Side-chain requirements of a minibinder for a DUF4127 family protein

A binder to this site on a DUF4127 family protein from Enterobacteriaceae has to cover helices and neighboring strands on which aliphatic and aromatic side chains lie beside charged ones. The chemical problem is to bury the nonpolar surface without stripping polar groups of water and leaving them unpaired. Structures and changes in binding were computed with a predictive model, and none was measured experimentally.

Target sequence: MNIISIPLDIRPYNYDFLISLASMDSNISLKMPAKEILGYKKQPASHQAVDDFINSHCADSDALIISLDMYLYGGLFPARIHQMELTELIARLNKIKTLKESYPALKIYVTGATYAKI

Starting 93-residue binder: QKIPKFKNVPIKFDDEEMAVTALLDVIDLLQQVAENPDKESLERVVEIGGKEQKIRLYRDKEKGVFVLEIELSSKKGTKKNSLELPEKDIYEQ

Here is the predicted structure of the unmutated complex.
């Protein structure tokens, strides 16, 4: 079972603890982008680097877990101070829709204040 | 820095949905204790197709950890595993 995750940030309970939890089941392969591409403090993650990670793994994955703050803004702190235009945000969200259309067998889970399967 | 590891015999999630739900519920429970330090014990139960998944998160003040417990129940029986999470990694962030 292949799971890829775009976490909220690189804090232990959003990154390292997920790896630990997934290791409970030897049939789970959890992959996340390297911490270096997920940004640092107020420096946001690159949309291109995040998109490259997603696109390189979708064909071989059963599930994708996406934190909206990381996907839209490049992390928790960037999400609180962002100045992105509404049209840019809608374009990012439409990429998730396109991803589901391109990989209909991939199950996509979106997180924010709560989570939902789409 | 060492990644915390489960101490008990590995167990298998019943399917992908249960595995992903467990990952999401653990993140949510950890977020709740990080934001509400007076919450010392939380539980979440998910039932799908006659299979039950219970996640508990509780504080052990003497060890300075939160214990994360996962219990999988089905018609075949119940399996448990647990993980100790340093509370400093939860509260200091």
């Amino acid at each position: 079972m292949n799971i890829i995750s775009i976490p909220l940030d690189i804090r232990p309970y959003n990154y390292d603890f997920l790896i630990s939890l997934a290791s409970m089941d030897s049939n789970i392969s959890l992959k996340m982008p390297a911490k270096e591409i997920l940004g640092y403090k107020k420096q946001p993650a690159s949309h291109q680097a995040v998109d490259d990670f997603i696109n390189s793994h979708c064909a071989d994955s059963d599930a994708l877990i996406i934190s909206l703050d990381m996907y839209l803004y490049g992390g928790l702190f960037p999400a609180r101070i962002h100045q992105m235009e509404l049209t840019e945000l809608i374009a990012r969200l439409n990429k998730i829709k396109t991803l589901k259309e391109s990989y209909p067998a991939l199950k996509i889970y979106v997180t924010g204040a709560t989570y939902a399967k789409i | 820095q060492k990644i915390p590891k489960f101490k008990n015999v590995p167990i298998k999630f019943d399917d992908e949905e249960m595995a992903v739900t467990a990952l999401l519920d653990v993140i949510d429970l950890l977020q709740q204790v990080a934001e509400n330090p007076d919450k010392e014990s939380l539980e979440r139960v998910v039932e799908i197709g006659g299979k039950e998944q219970k996640i508990r998160l509780y504080r052990d003040k003497e060890k300075g950890v939160f214990v994360l417990e996962i219990e999988l129940s089905s018609k075949k029986g119940t399996k448990k595993n647990s993980l100790e999470l340093p509370e400093k990694d939860i509260y200091e962030q």

Each variant was made from the best binder so far, called the parent sequence, and compared with it. All mutations refer to the binder.

L68M was computed to be unfavorable. Neither leucine nor methionine at this strand position touched the target steadily, although binder I3 lost its contact with target S20. The contacts offered little explanation for the result.

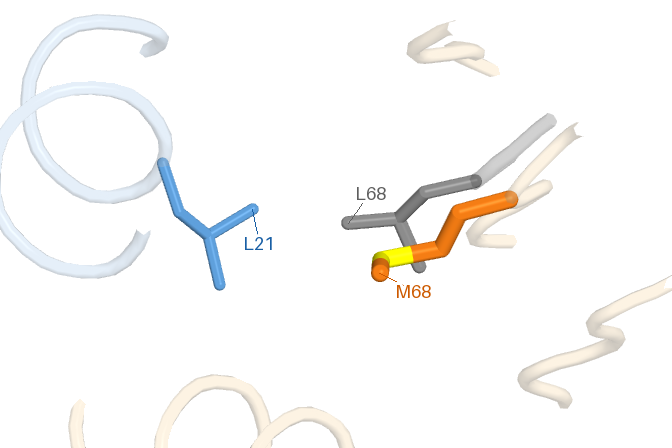
L68M near target L21, with the old side chain in gray, the new one in orange and target residues in blue. The close-ups each come from a single predicted structure, whose polar contacts are dashed; the description keeps to bonds found in a majority of the models.

L24I/L83A left predicted binding essentially unchanged, and the parent sequence was kept. In the binder's first helix, L24 had lain against target Y109 and Y115, whereas isoleucine retained only Y109. On the fourth strand, L83 had only grazed target S20, and alanine met target F17. The exchanges may have been minor or may have offset each other.

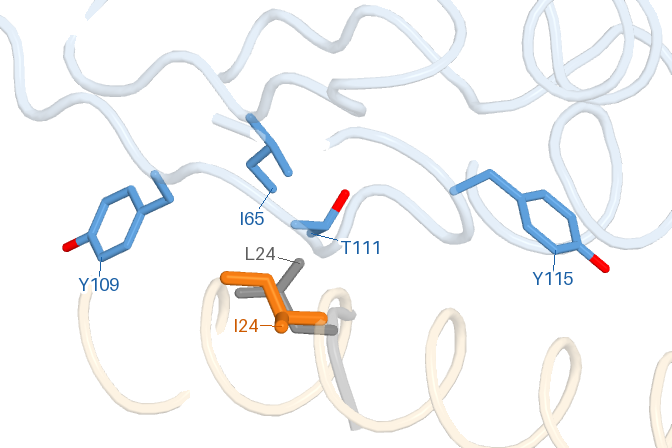
L24I with target I65, Y109, T111 and Y115.

A19E/P86M was strongly disfavored by the calculation. The small helical A19 had rested on target M1. Glutamate instead touched target I28 and brought its negative charge close to target D25, a plausible source of repulsion. The backbone hydrogen bond from binder I11 to target M24 also disappeared. P86 had brushed target F17, and methionine found no lasting partner.

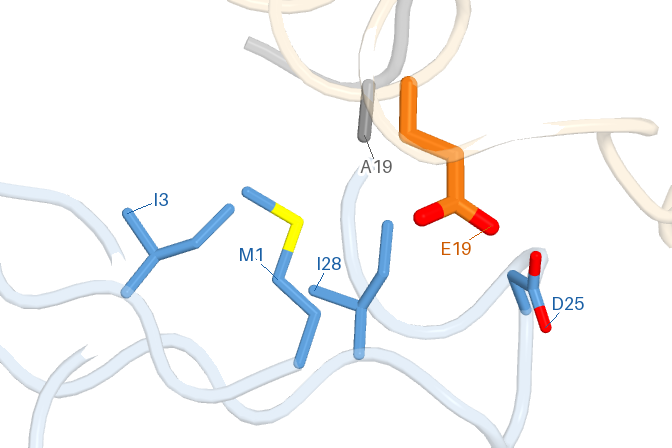
A19E with target M1, I3, D25 and I28.

I11V/F13Y/L85A was inferior by the score. In the loop preceding the first helix, V11 still touched target M24 but lacked the backbone hydrogen bond of I11. Y13 gained a hydrogen bond to the backbone of target L21 while giving up the packing of F13 against target M24 and I28, perhaps a poor trade. A85 met target P12 and Y13 as well as the F17 covered by leucine.

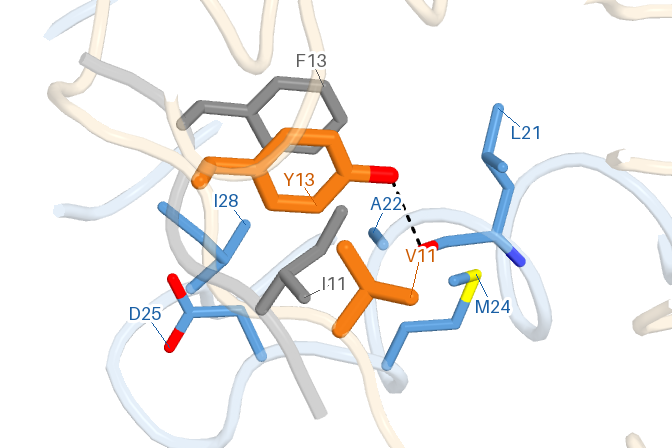
F13Y and I11V with target L21, A22, M24, D25 and I28.

F13L/I70G was far less likely to bind, by the model, which could not place it reliably. F13 had covered target M24, D25 and I28, and the strand residue I70 had covered target L21 and M24. Shrinking both presumably left this patch underfilled, and glycine may also have loosened the binder's sheet.

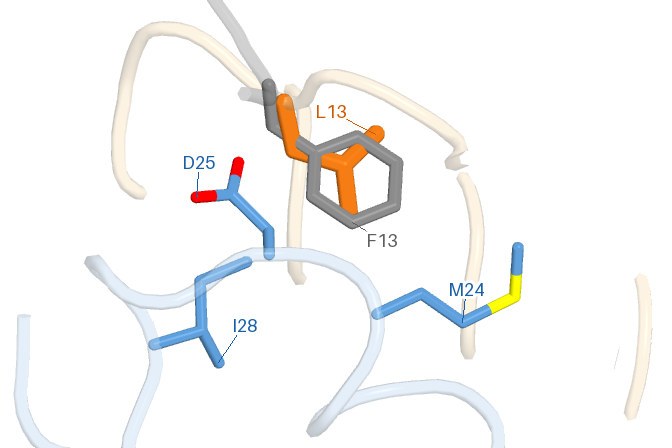
F13L with target M24, D25 and I28.

For V20N/L68F, predicted binding was much weaker, and no dependable arrangement of the complex emerged. The helical V20 had sat against target I65 and Y109, a largely nonpolar surface where an amide would probably be costly to bury. L68 had no steady partner, but a contribution from its bulkier replacement could not be excluded.

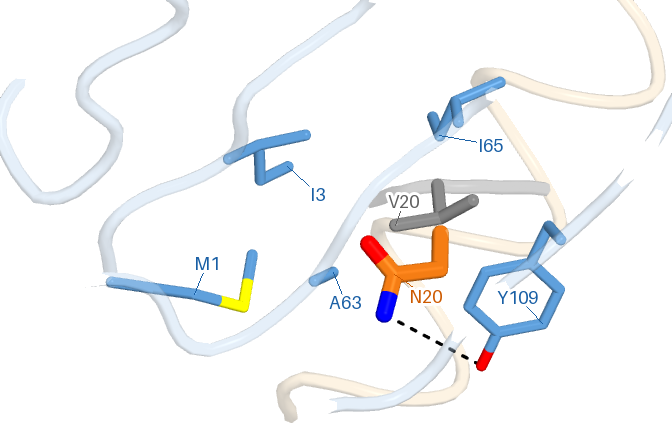
V20N with target M1, I3, A63, I65 and Y109.

I3H/L23I was favored by the calculation and became the parent sequence. Near the binder's N-terminus, histidine gave up the contact of I3 with target S20. In the first helix, I23 touched target L21 and I65, just as leucine had. Binder V20 now reached target I3, and binder L83 settled against target S20. These adjustments may have helped, but neither mutation could be credited individually.

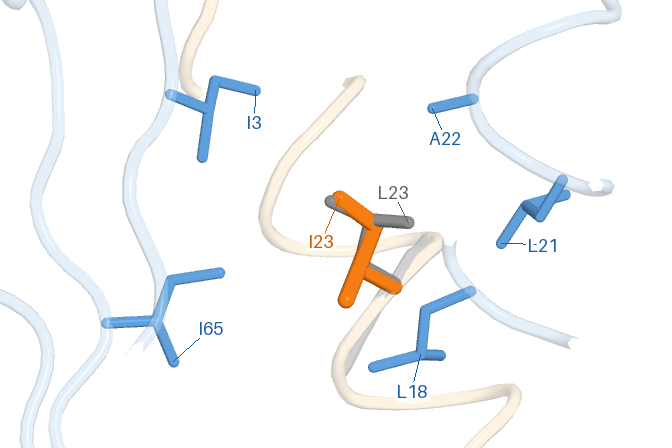
L23I with target I3, L18, L21, A22 and I65.

N8L/L30I was computed to be highly unfavorable. The loop residue N8 had skimmed target S23, and leucine moved onto target M24. In the first helix, I30 kept the contacts of L30 with target Y13 and F17, and binder E17 gained a salt bridge to target K117. Nothing in these contacts accounted for so large a decline.

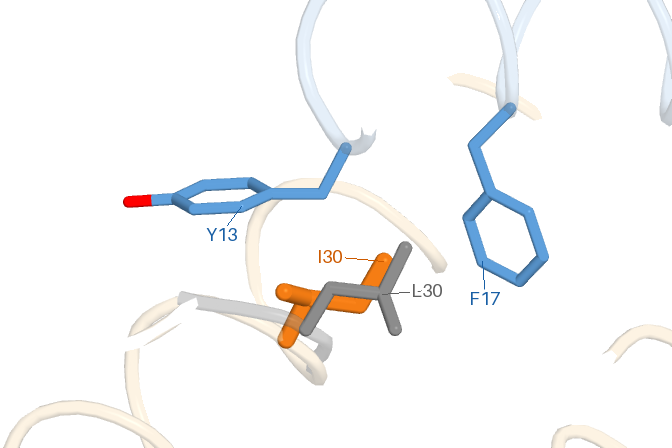
L30I with target Y13 and F17.

With L68F/L83Y/P86V, predicted binding was weaker. F68 reached target F17, where leucine had only grazed target L21. Y83 also met target F17 and retained S20, but lost the contact of L83 with target M24. Position 86 stayed clear of the target. Two new rings beside the same phenylalanine may have crowded each other, or the tyrosine hydroxyl may have been poorly accommodated.

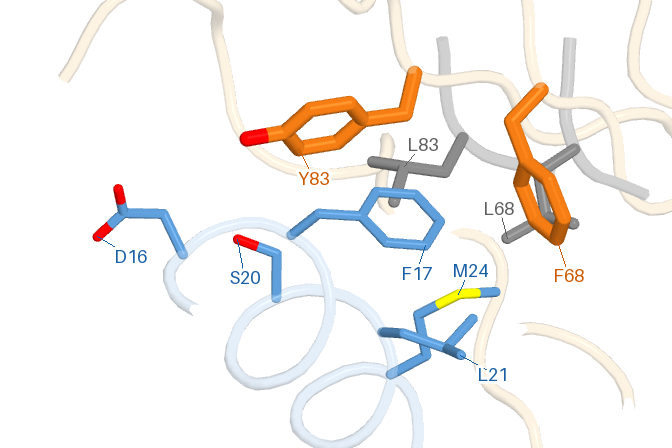
L83Y and L68F with target D16, F17, S20, L21 and M24.

I23P/L24D was markedly inferior by the score and yielded no trustworthy binding geometry. I23 had packed against target L21 and I65, and L24 against target I65 and Y109. Proline lacks the amide hydrogen that a helix needs, and aspartate resists burial, so both the helix and its nonpolar face were probably compromised.

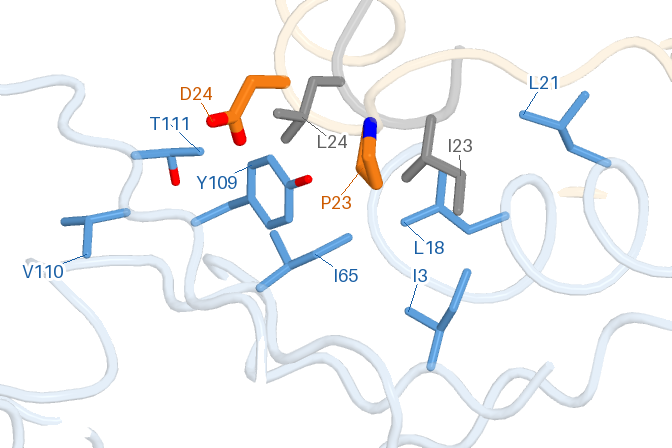
I23P and L24D laid onto the parent's pose, with target I3, L18, L21, I65, Y109, V110 and T111.

P10E/I23L/I90L was much less likely to bind, by the model. Like proline, E10 hardly touched target M24. The restored L23 met target L18, L21 and A22 but left I65, while L90 in the second helix pressed on target Y13, which isoleucine had only brushed. Binder N81 and L83 lost target M24 and S20, respectively. Those losses, or a more flexible loop without proline, may have contributed.

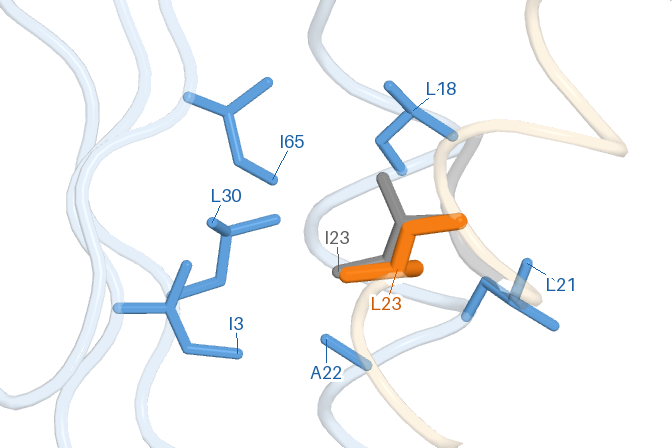
I23L with target I3, L18, L21, A22, L30 and I65.

L85E/I90E was heavily disfavored by the calculation, and the binder shifted on the target. L85, on the fourth strand, had covered target F17. Glutamate lay against target P12, Y13 and F17 and near the like-charged D16, so the costs of desolvation and repulsion probably combined. E90 lost the marginal contact of isoleucine with target Y13.

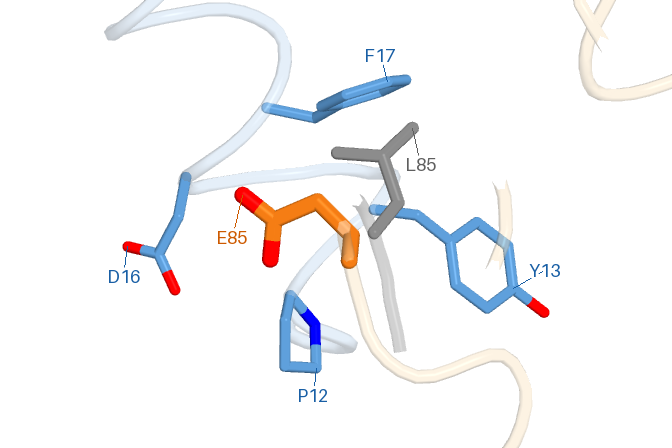
L85E with target P12, Y13, D16 and F17, the old binder being laid onto the new pose.

Predicted binding was also far weaker for V26W/A34I/L85R, again with a displaced binder. In the first helix, W26 extended from valine's partner, target L21, to A22 and M24, while I34 kept alanine's contact with target Y13. R85 touched target P12 and F17 and formed a salt bridge with D16. Even a complementary charge therefore did not rescue the variant, although the tryptophan's bulk may have caused the shift.

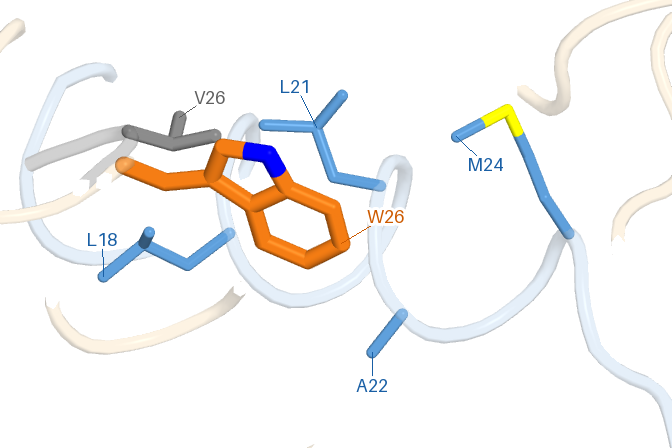
V26W with target L18, L21, A22 and M24.

D15T/L30I was computed to be unfavorable. Loop position 15 stayed at the fringe of target M1. I30 retained target Y13 but, unlike leucine, missed F17. Both variants carrying L30I had thus declined, suggesting that a β-branched side chain suited this helical position less well, though the mutation was never tested alone.

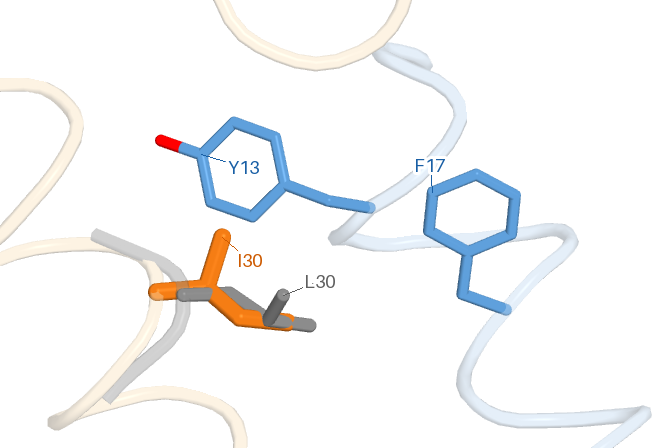
L30I with target Y13 and F17.

L83F was more likely to bind, by the model, and was carried forward. Leucine had touched target S20 and M24, whereas phenylalanine spanned F17, L21 and M24. Binder K12 also gained a salt bridge with target D25 and a hydrogen bond to S26. The ring probably covered the nonpolar face of the target helix more fully. The earlier decline with tyrosine here could have reflected its hydroxyl or its accompanying mutations.

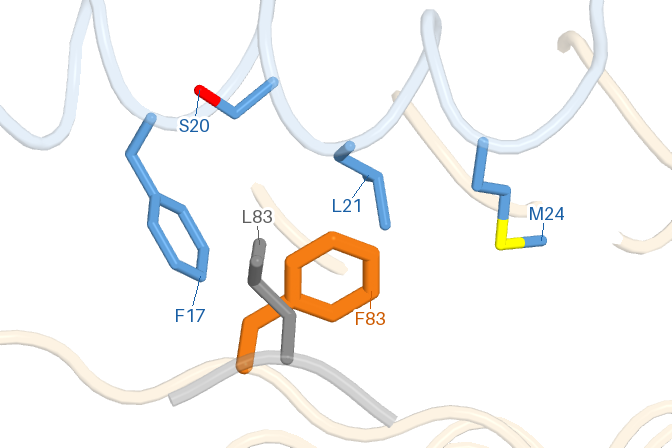
L83F with target F17, S20, L21 and M24.

F6Y/V20L/I23F was superior by the score and replaced the parent sequence. The loop residue F6 no longer had a steady partner, but Y6 lay along target D16, F17 and S20, with a backbone hydrogen bond to S20. L20 added target I3 and A63 to valine's M1 and Y109. F23 exchanged target I65 for I3, L21, A22, I28 and L30. The larger side chains seemed to fill space between the target's helix and strands, although their separate contributions were unresolved.

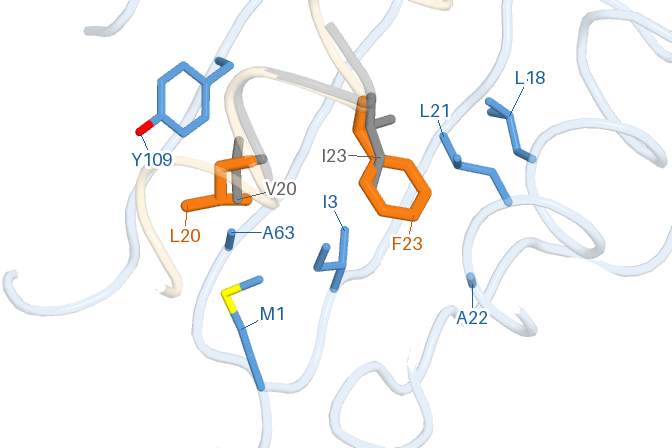
I23F and V20L with target M1, I3, L18, L21, A22, A63 and Y109.

This variant, carrying I3H/F6Y/V20L/L23F/L83F relative to the start, was the best overall. Its interface was modelled with confidence, and its predicted binding was far stronger than that of the starting binder.

Final sequence: QKHPKYKNVPIKFDDEEMALTAFLDVIDLLQQVAENPDKESLERVVEIGGKEQKIRLYRDKEKGVFVLEIELSSKKGTKKNSFELPEKDIYEQ

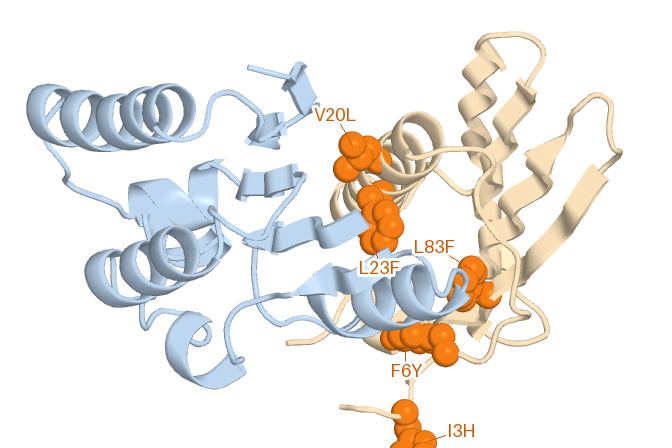
The final complex, with the target in pale blue, the binder in pale orange and the side chains that differ from the start as orange spheres.

Overall, the predictions favored broad nonpolar coverage of target F17, L21 and M24 and of the adjoining strands. Binder positions 20, 23 and 24 carried the contact with the strands, with leucine, phenylalanine and leucine in the best design. Phenylalanine at 83, the only improvement isolated by a single mutation, covered the target helix, supported by binder L30 and L85 around target F17. Binder I11 and F13 added packing and backbone hydrogen bonds at target M24 and D25, and Y6 did so at target S20.

The calculations disfavored variants with polar or charged residues at binder positions 20, 24 and 85, acidic groups near target D16 or D25, proline within the first helix, smaller side chains at 13 and 70 together, or replacements for L30 or L68. Most of this evidence came from combined mutations. Added bulk was favored only selectively, apparently where it filled nonpolar space without displacing the binder.